An aspartate, exposed on a helix between a proline and a tyrosine, marked the site where a nanobody was modelled against a DUF5615 domain-containing protein from Ginsengibacter hankyongi. Strands and loops from both ends of the target chain completed the surface.

Target sequence: MIMQTFTIVIDVGVGRVIEEWLSQQGYNIIAISKVNPEMTDYDIIQMANKEDAIIITMDKDFGELVFKTHLPHKGILLLRLDDAVSEEKLSAIQNILPDYLAQIQNHFSVYQNGKLRIRNYTNE

Starting nanobody: EVQLVESGGGLVQAGGSLRLSCAASGSISGINSRGWYRQAPGKQRVVVASITSRGDLFYSNSVKGRFTISRDNAKNTVYLQMNSLKPEDTAVYYCWLTLGAPKLYWGQGTQVTVSS

Modelled complex:
Amino acid sequence: MIMQTFTIVIDVGVGRVIEEWLSQQGYNIIAISKVNPEMTDYDIIQMANKEDAIIITMDKDFGELVFKTHLPHKGILLLRLDDAVSEEKLSAIQNILPDYLAQIQNHFSVYQNGKLRIRNYTNE
Amino acid sequence: EVQLVESGGGLVQAGGSLRLSCAASGSISGINSRGWYRQAPGKQRVVVASITSRGDLFYSNSVKGRFTISRDNAKNTVYLQMNSLKPEDTAVYYCWLTLGAPKLYWGQGTQVTVSS
């Protein structure tokens, strides 16, 4: 039996309430707001690859970067939550991560309108 | 603590079928999701099928329509029915489950080899 603990890189704009909740659940957290809030999306992906980490972001530009440049990644969860307050963002994460964490690994996933879409492997 | 016991792997000719089983035991209250991934030599581990506690299903495109995941919650067992097998399906297949969100457990794996 092998056990893995997930590492999550949290992009700027996702919010401290989510960071704190994830930490309380036992995730390894790398908050971009604390490391370097001016990191480019490219640099964030490279750091996440080094840490074998899933990225949580609200920035659509991650999708454009990944799909236009075919940049490898270890999983990206894009939250598309129009004008969401912290409680709505947290609720989305709580609805997604317990059930879909393994499937989000190594995939580009989008949560929008209460629905999670996991894009199949582009490098498969 | 958590034990995952895989069975059902082996050698099969292309076009054939196999059924994998994975029994979970130990401190397994509160399973969030469970499934199968596979890893071919020199390749990245990929999820091929999963089922959530609510019954939501996921299949990779490469296996959709050929593989079926199912579960027996009374036995804490998940199954992978693999039909129309292809040489490209040759890999070590690992069952996995998640508990309490942050932890993924997986077994030692079972070899599936599909000859042409």

All structures and effects on binding described here were computed, not measured. Residues are numbered sequentially along each chain, without an antibody numbering scheme.

In the starting model, the binder's CDR1 and CDR2 loops met the target helix around Asp99, while CDR3 ran alongside the target's N-terminal strand and reached the loop containing Tyr27. This design was the first lead. Each variant added a pair of mutations to the current lead, so neither mutation could be judged alone.

## Variant 1: positions 52 and 104

Tyrosine in place of Thr52 in CDR2, with asparagine in place of Leu104 in CDR3, was predicted to weaken binding greatly. Binder Thr52 had rested against target Asp99 and Tyr100, while binder Leu104 had covered target Phe6 and paired its backbone with Gln4. The variant could not be placed reliably, leaving crowding at the helix and loss of a hydrophobic contact as possible explanations.

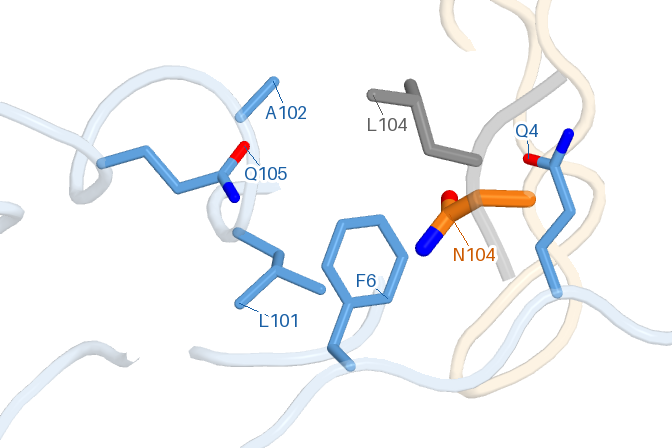
Asparagine in place of binder Leu104 near target Gln4 and Phe6, with the old side chain gray, the new one orange and target residues blue. The close-ups each come from a single predicted structure, whose polar contacts are dashed; a bond that most other predictions lack is treated as absent in the text.

## Variant 2: positions 102 and 104

Glutamate in place of Pro102 and isoleucine in place of Leu104, both in CDR3, fell far short of the current lead in predicted binding. The proline had nestled against target Gln25, Gly26 and Tyr27. No dependable model of the complex emerged. Either the new charge or isoleucine's branching close to the backbone may have disturbed the loop.

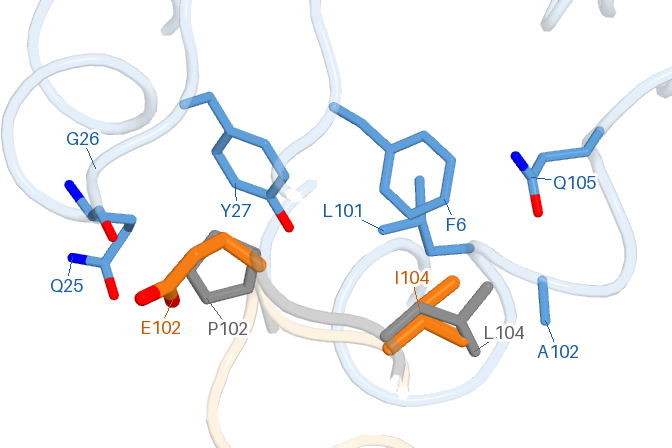
Glutamate in place of binder Pro102 and isoleucine in place of Leu104, near target Phe6, Gln25 and Tyr27.

## Variant 3: positions 59 and 102

With tryptophan in place of Tyr59 in CDR2 and asparagine in place of Pro102, the predicted result was tighter binding. Binder Tyr59 had only grazed target Asn120, whereas tryptophan lay against Glu124 and paired its backbone with Thr122. Binder Asn102 stayed against target Tyr27 and added a hydrogen bond to the Gly26 backbone, an interaction well suited to an amide. The binder's framework Asn61 also gained bonds to the backbone of target Asn120 and Thr122. This variant became the current lead.

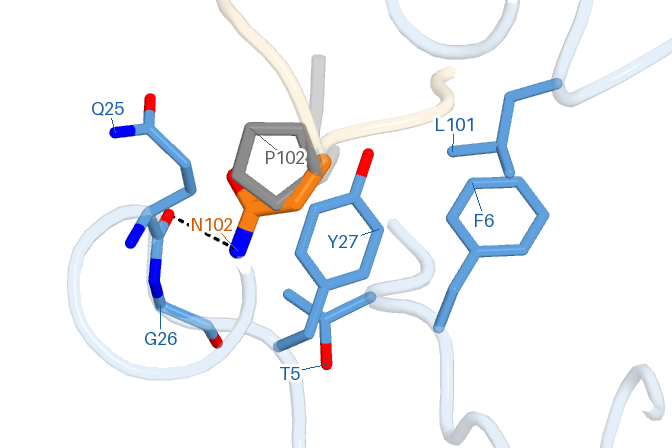
Asparagine in place of binder Pro102, near target Gln25, Gly26 and Tyr27.

## Variant 4: positions 59 and 105

Once it carried lysine in place of Trp59 and serine in place of Tyr105 in CDR3, the binder was predicted to bind more loosely. Lysine kept tryptophan's contacts and added a salt bridge to target Glu124. Serine, however, hardly reached the target, where tyrosine had covered Met1 and Met3, and binder Asn61 lost its recently gained bonds. The salt bridge apparently could not offset these losses.

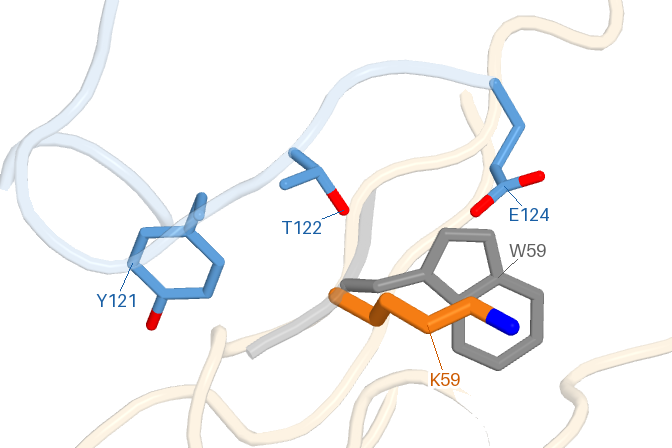
Lysine in place of binder Trp59, near target Tyr121, Thr122 and Glu124.

## Variant 5: positions 50 and 54

For the variant with asparagine in place of Ser50 and lysine in place of Arg54, both in CDR2, predicted binding was worse. Binder residue 50 still hydrogen-bonded to target Gln103, and residue 54 still formed a salt bridge with Asp99. The losses were in the framework, including binder Gln44's bond to target Asn106, so local contacts did not explain the decline.

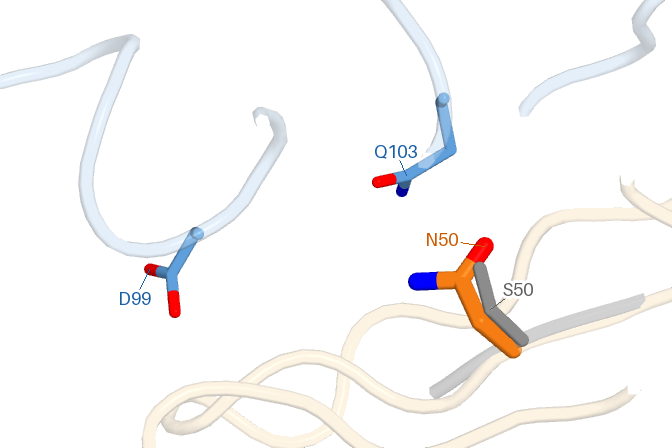
Asparagine in place of binder Ser50, near target Asp99 and Gln103.

## Variant 6: positions 56 and 59

Tryptophan in place of Asp56 and isoleucine in place of Trp59, both in CDR2, sharply weakened predicted binding. Binder Asp56 had hydrogen-bonded to target Tyr100, and binder Trp59 had lain against Glu124. The variant had no trustworthy placement. An indole cannot accept a hydrogen bond as a carboxylate does, which may have contributed.

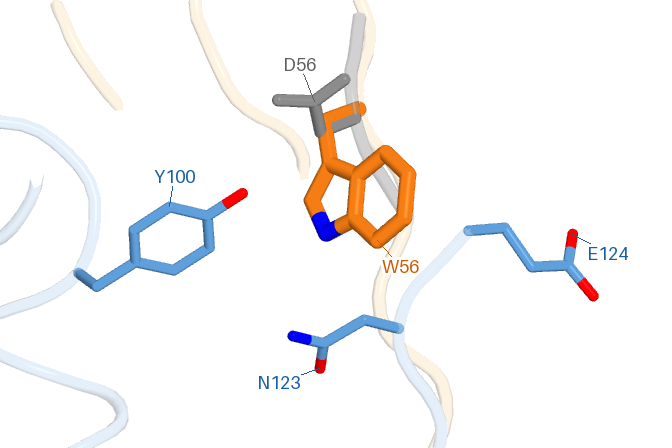
Tryptophan in place of binder Asp56, laid onto the earlier design's pose near target Tyr100, Asn123 and Glu124.

## Variant 7: positions 33 and 59

Alanine in place of Ser33 in CDR1, with tyrosine in place of Trp59, underperformed the current lead in predicted binding. Alanine touched target Asp99 but lacked the hydroxyl that had bonded to its backbone. Tyrosine made no lasting contact, and binder Val47 and Leu57 lost backbone bonds to target Tyr121 and Glu124, suggesting a looser hold on the C-terminal strand.

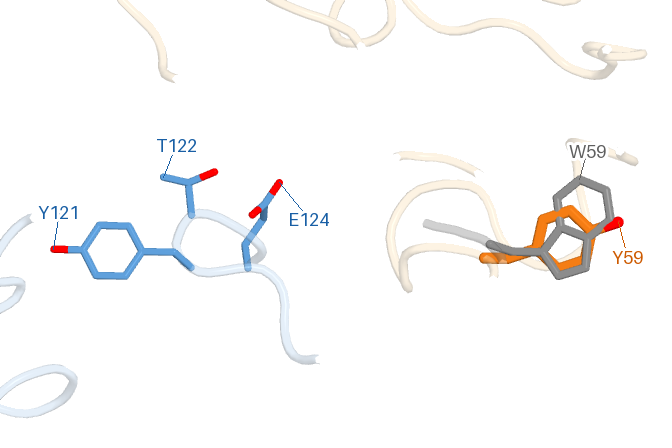
Tyrosine in place of binder Trp59, near target Tyr121, Thr122 and Glu124.

## Variant 8: positions 101 and 104

Introducing proline in place of Ala101 and alanine in place of Leu104, both in CDR3, gave looser predicted binding. Proline preserved the contacts with target Gln25 and Tyr27. Binder Ala104 kept the backbone bond to target Gln4 and still touched Phe6, but no longer packed against Gln4. The smaller side chain probably buried less surface, although proline may also have constrained the loop.

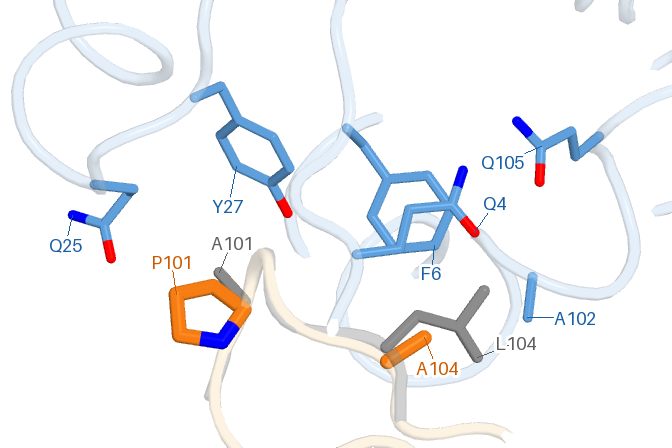
Proline in place of binder Ala101 and alanine in place of Leu104, near target Gln4, Phe6 and Tyr27.

## Variant 9: positions 54 and 105

Given histidine in place of Arg54 and asparagine in place of Tyr105, the binder was expected to hold the target more loosely. Histidine, usually uncharged, replaced the salt bridge to target Asp99 with a hydrogen bond. Asparagine touched target Met1 but lost Met3, and binder Asn61 lost contacts too. Gains elsewhere seemingly did not repay the missing charge and aromatic surface.

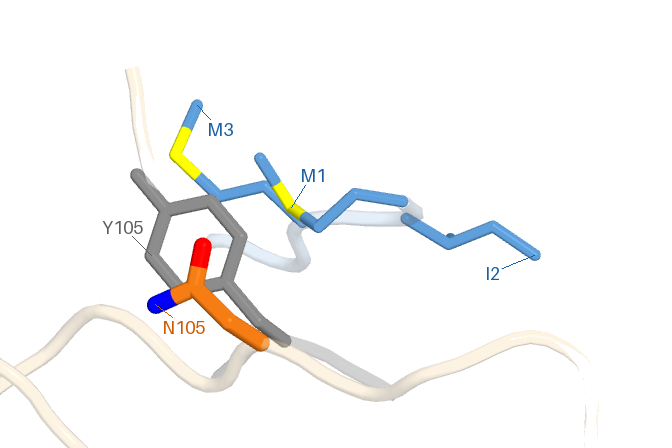
Asparagine in place of binder Tyr105, near target Met1, Ile2 and Met3.

## Variant 10: positions 32 and 101

For the variant with arginine in place of Asn32 in CDR1 and glycine in place of Ala101, predicted binding was better. Asparagine had simply touched target Pro98. The longer, positive arginine kept that contact and reached Asp99 to form a salt bridge, a plausible source of the gain. Glycine gave up side-chain packing but retained the backbone bond to target Tyr27. This variant became the current lead.

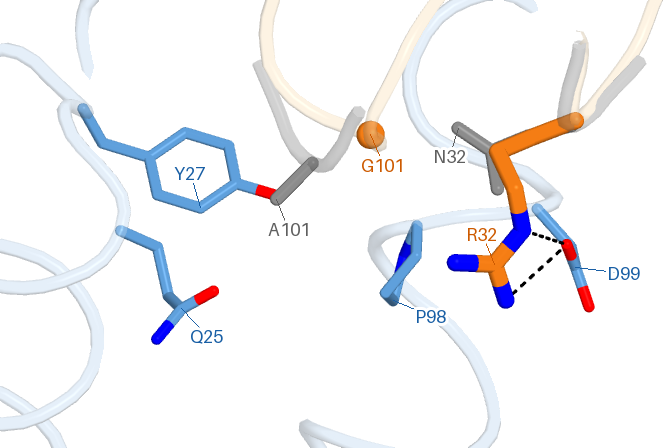
Arginine in place of binder Asn32 and glycine in place of Ala101, near target Tyr27, Pro98 and Asp99.

## Variant 11: positions 101 and 102

Proline in place of Gly101 and aspartate in place of Asn102 were predicted to weaken binding severely. Proline added packing against target Tyr27 and Pro98. Aspartate stayed against Tyr27 but lost the bond that asparagine made in this lead to the backbone of target Gln25. A carboxylate cannot donate a hydrogen bond to a backbone carbonyl, which may explain the loss.

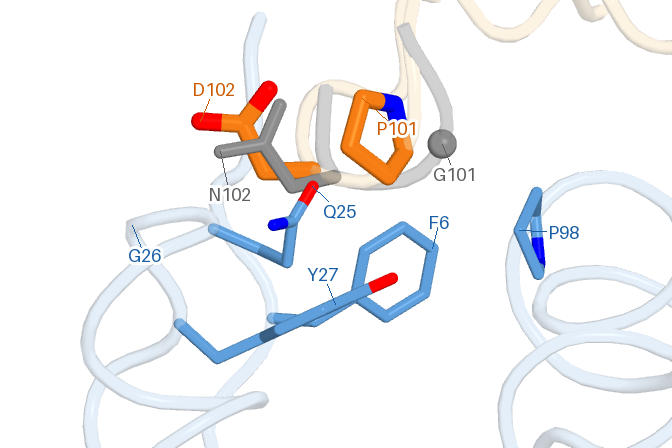
Proline in place of binder Gly101 and aspartate in place of Asn102, near target Gln25, Tyr27 and Pro98.

## Variant 12: positions 58 and 59

Isoleucine in place of Phe58 in CDR2, with tyrosine in place of Trp59, roughly matched the current lead in predicted binding. Phenylalanine had touched target Gln103, Ile118, Tyr121 and Asn123, while isoleucine settled against Tyr100 and Tyr121. Tyrosine this time preserved tryptophan's contacts with target Thr122 and Glu124, so neither original ring appeared indispensable. The lead was unchanged.

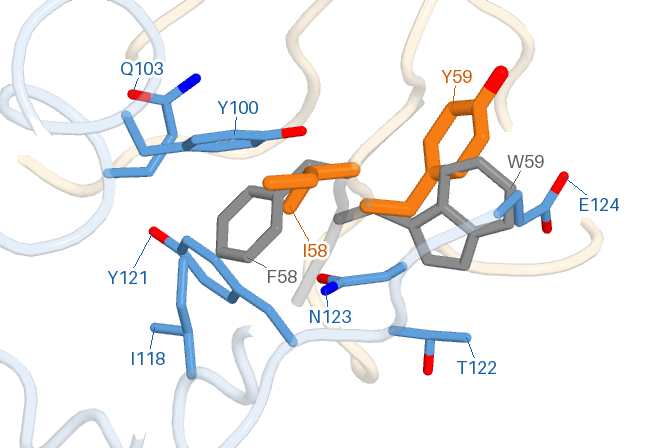
Isoleucine in place of binder Phe58 and tyrosine in place of Trp59, near target Tyr100, Tyr121 and Glu124.

## Variant 13: positions 58 and 102

With tryptophan in place of Phe58 and aspartate in place of Asn102, the predicted result was much looser binding. The bulkier ring touched only target Ile118, and binder Val47 and Leu57 lost their bonds to the C-terminal strand. Aspartate again lacked the bond to target Gln25, instead pairing its backbone with Phe6. Both loops seemed to have shifted.

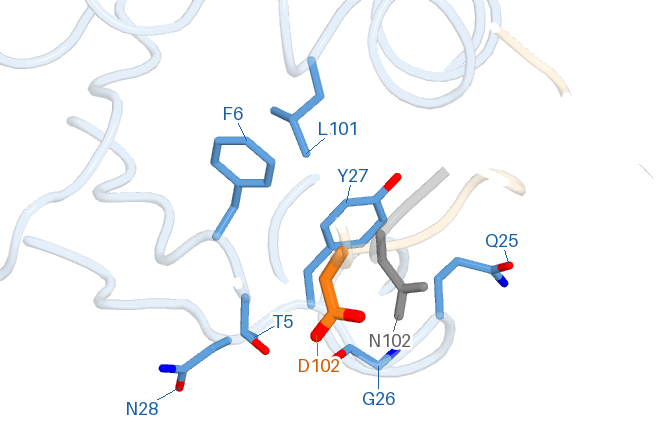
Aspartate in place of binder Asn102, near target Phe6, Gln25 and Tyr27.

## Variant 14: positions 32 and 50

Once it carried phenylalanine in place of Arg32 and aspartate in place of Ser50, the binder was predicted to bind far more loosely. Phenylalanine covered target Pro98 and Asp99 but could form no salt bridge. Aspartate kept the bond to target Gln103 and added one to Tyr121, while binder Gln44 and Arg45 lost bonds to target Asn106. Removing positive charge and adding negative charge near an acidic helix may both have been costly.

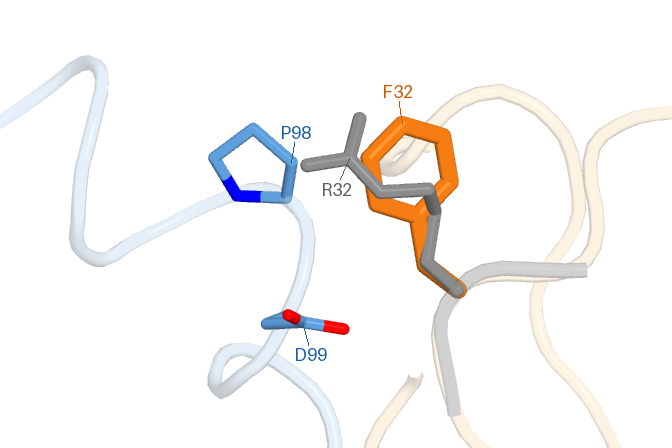
Phenylalanine in place of binder Arg32, near target Pro98 and Asp99.

## Variant 15: positions 32 and 103

For the variant with tyrosine in place of Arg32 and leucine in place of Lys103 in CDR3, predicted binding was worse. Tyrosine touched target Pro98 but lost Asp99. Leucine, like lysine, only skimmed the target's N-terminal strand, making the missing salt bridge the likelier cause.

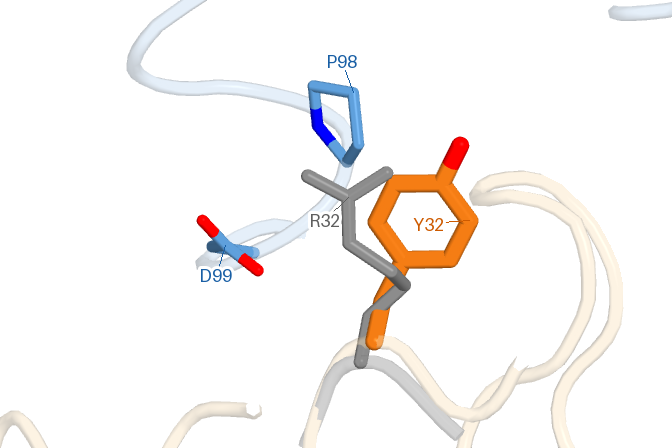
Tyrosine in place of binder Arg32, near target Pro98 and Asp99.

## Variant 16: positions 58 and 104

Methionine in place of Phe58 and arginine in place of Leu104 greatly weakened predicted binding. Both original side chains had met hydrophobic target residues, Ile118 and Phe6 respectively. The variant's position on the target was uncertain, but a long, charged arginine plausibly fitted poorly in leucine's space.

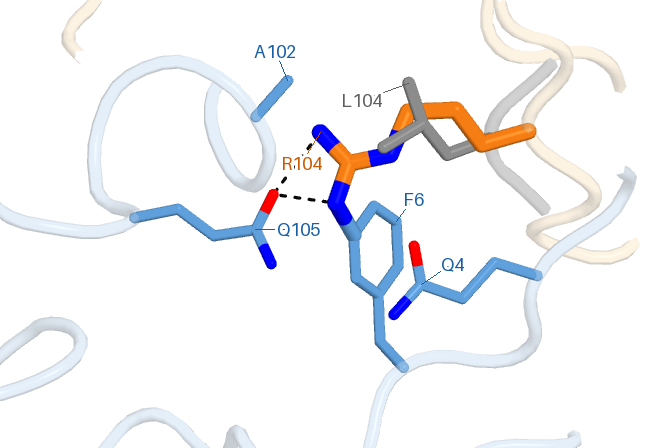
Arginine in place of binder Leu104, near target Gln4, Phe6 and Ala102.

## Variant 17: positions 32 and 58

Valine in place of Arg32 and asparagine in place of Phe58 fell far below the current lead in predicted binding. Valine touched target Asp99 without pairing with its charge. Asparagine kept target Tyr121 and hydrogen-bonded to Asn123, but lost Gln103 and Ile118. The new bond appeared a poor exchange for a salt bridge and hydrophobic packing.

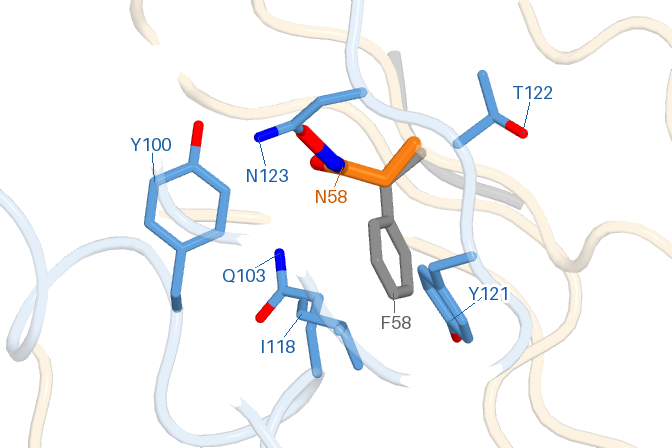
Asparagine in place of binder Phe58, near target Ile118, Tyr121 and Asn123.

## Variant 18: positions 98 and 101

Introducing asparagine in place of Thr98 and aspartate in place of Gly101, both in CDR3, gave tighter predicted binding. Threonine had scarcely reached the target helix, whereas asparagine hydrogen-bonded to the backbone of target Pro98. Aspartate lost glycine's bond to target Tyr27 and made no persistent contact. Binder Asn102, Lys103 and Leu104 gained packing against target Gly26, Met3 and Ala102 respectively, suggesting a better-seated loop. This variant became the current lead.

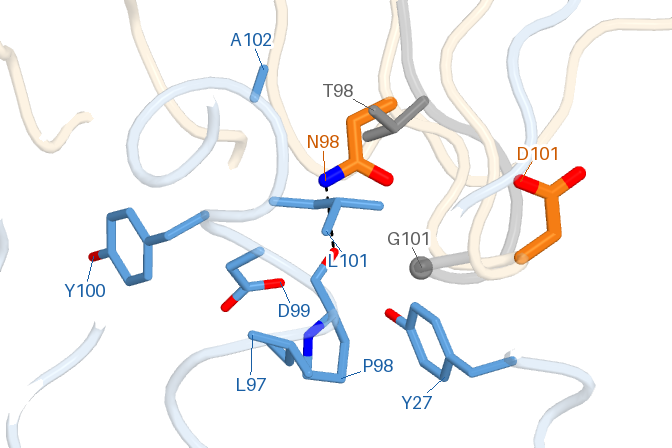
Asparagine in place of binder Thr98 and aspartate in place of Gly101, near target Tyr27, Pro98 and Ala102.

## Variant 19: positions 56 and 105

Given serine in place of Asp56 and serine in place of Tyr105, the binder was expected to bind much more loosely. No reliable complex was obtained. The short serines may have been unable to maintain the bond to target Tyr100 and the cover over target Met1 and Met3.

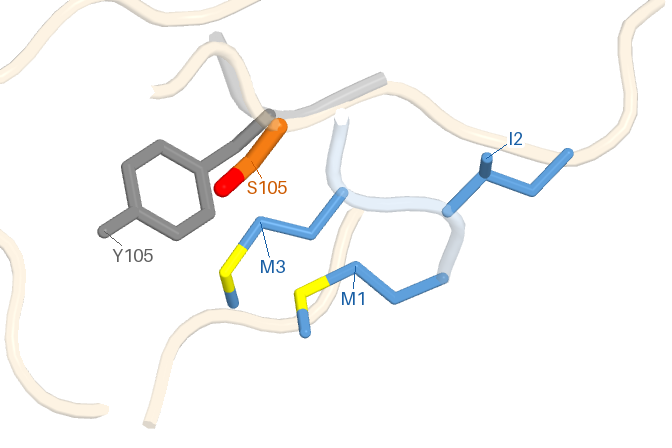
Serine in place of binder Tyr105, near target Met1, Ile2 and Met3.

## What the target favored

The best design was variant 18, which carried Arg32, Trp59, Asn98, Asp101 and Asn102. Its interface was modelled with confidence, and its predicted binding was far better than that of the starting nanobody.

Final nanobody: EVQLVESGGGLVQAGGSLRLSCAASGSISGIRSRGWYRQAPGKQRVVVASITSRGDLFWSNSVKGRFTISRDNAKNTVYLQMNSLKPEDTAVYYCWLNLGDNKLYWGQGTQVTVSS

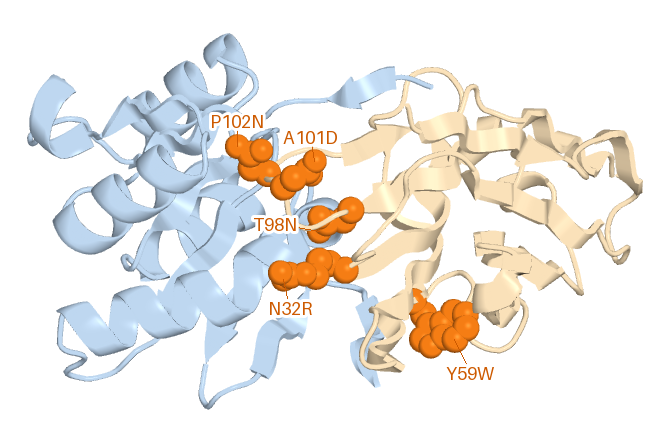
The final complex, with the target pale blue, the binder pale orange and side chains that differ from the start as orange spheres.

At the helix, the predictions favored arginines at binder positions 32 and 54, both paired with target Asp99. They also favored keeping binder Ser33 against that residue's backbone, Ser50 against target Gln103 and Asp56 against target Tyr100. Neutral amides suited the exposed target backbone, with binder Asn98 bonding to Pro98 and binder Asn102 to Gln25 and Gly26.

The target's terminal strands called for backbone pairing supported by hydrophobic side chains. Binder Leu104 covered target Phe6, and binder Tyr105 covered Met1 and Met3. At the other end, phenylalanine or isoleucine served at binder position 58, and tryptophan or, less consistently, tyrosine at 59. Framework residues, notably binder Gln44, Val47 and Asn61, extended the interface.

The predictions disfavored an acidic residue at binder position 102, loss of the positive charge at 32, small polar residues at 105, and every replacement tried for Asp56 or Leu104. Because mutations always came in pairs, these preferences remained inferences, firmest where they recurred with different partners.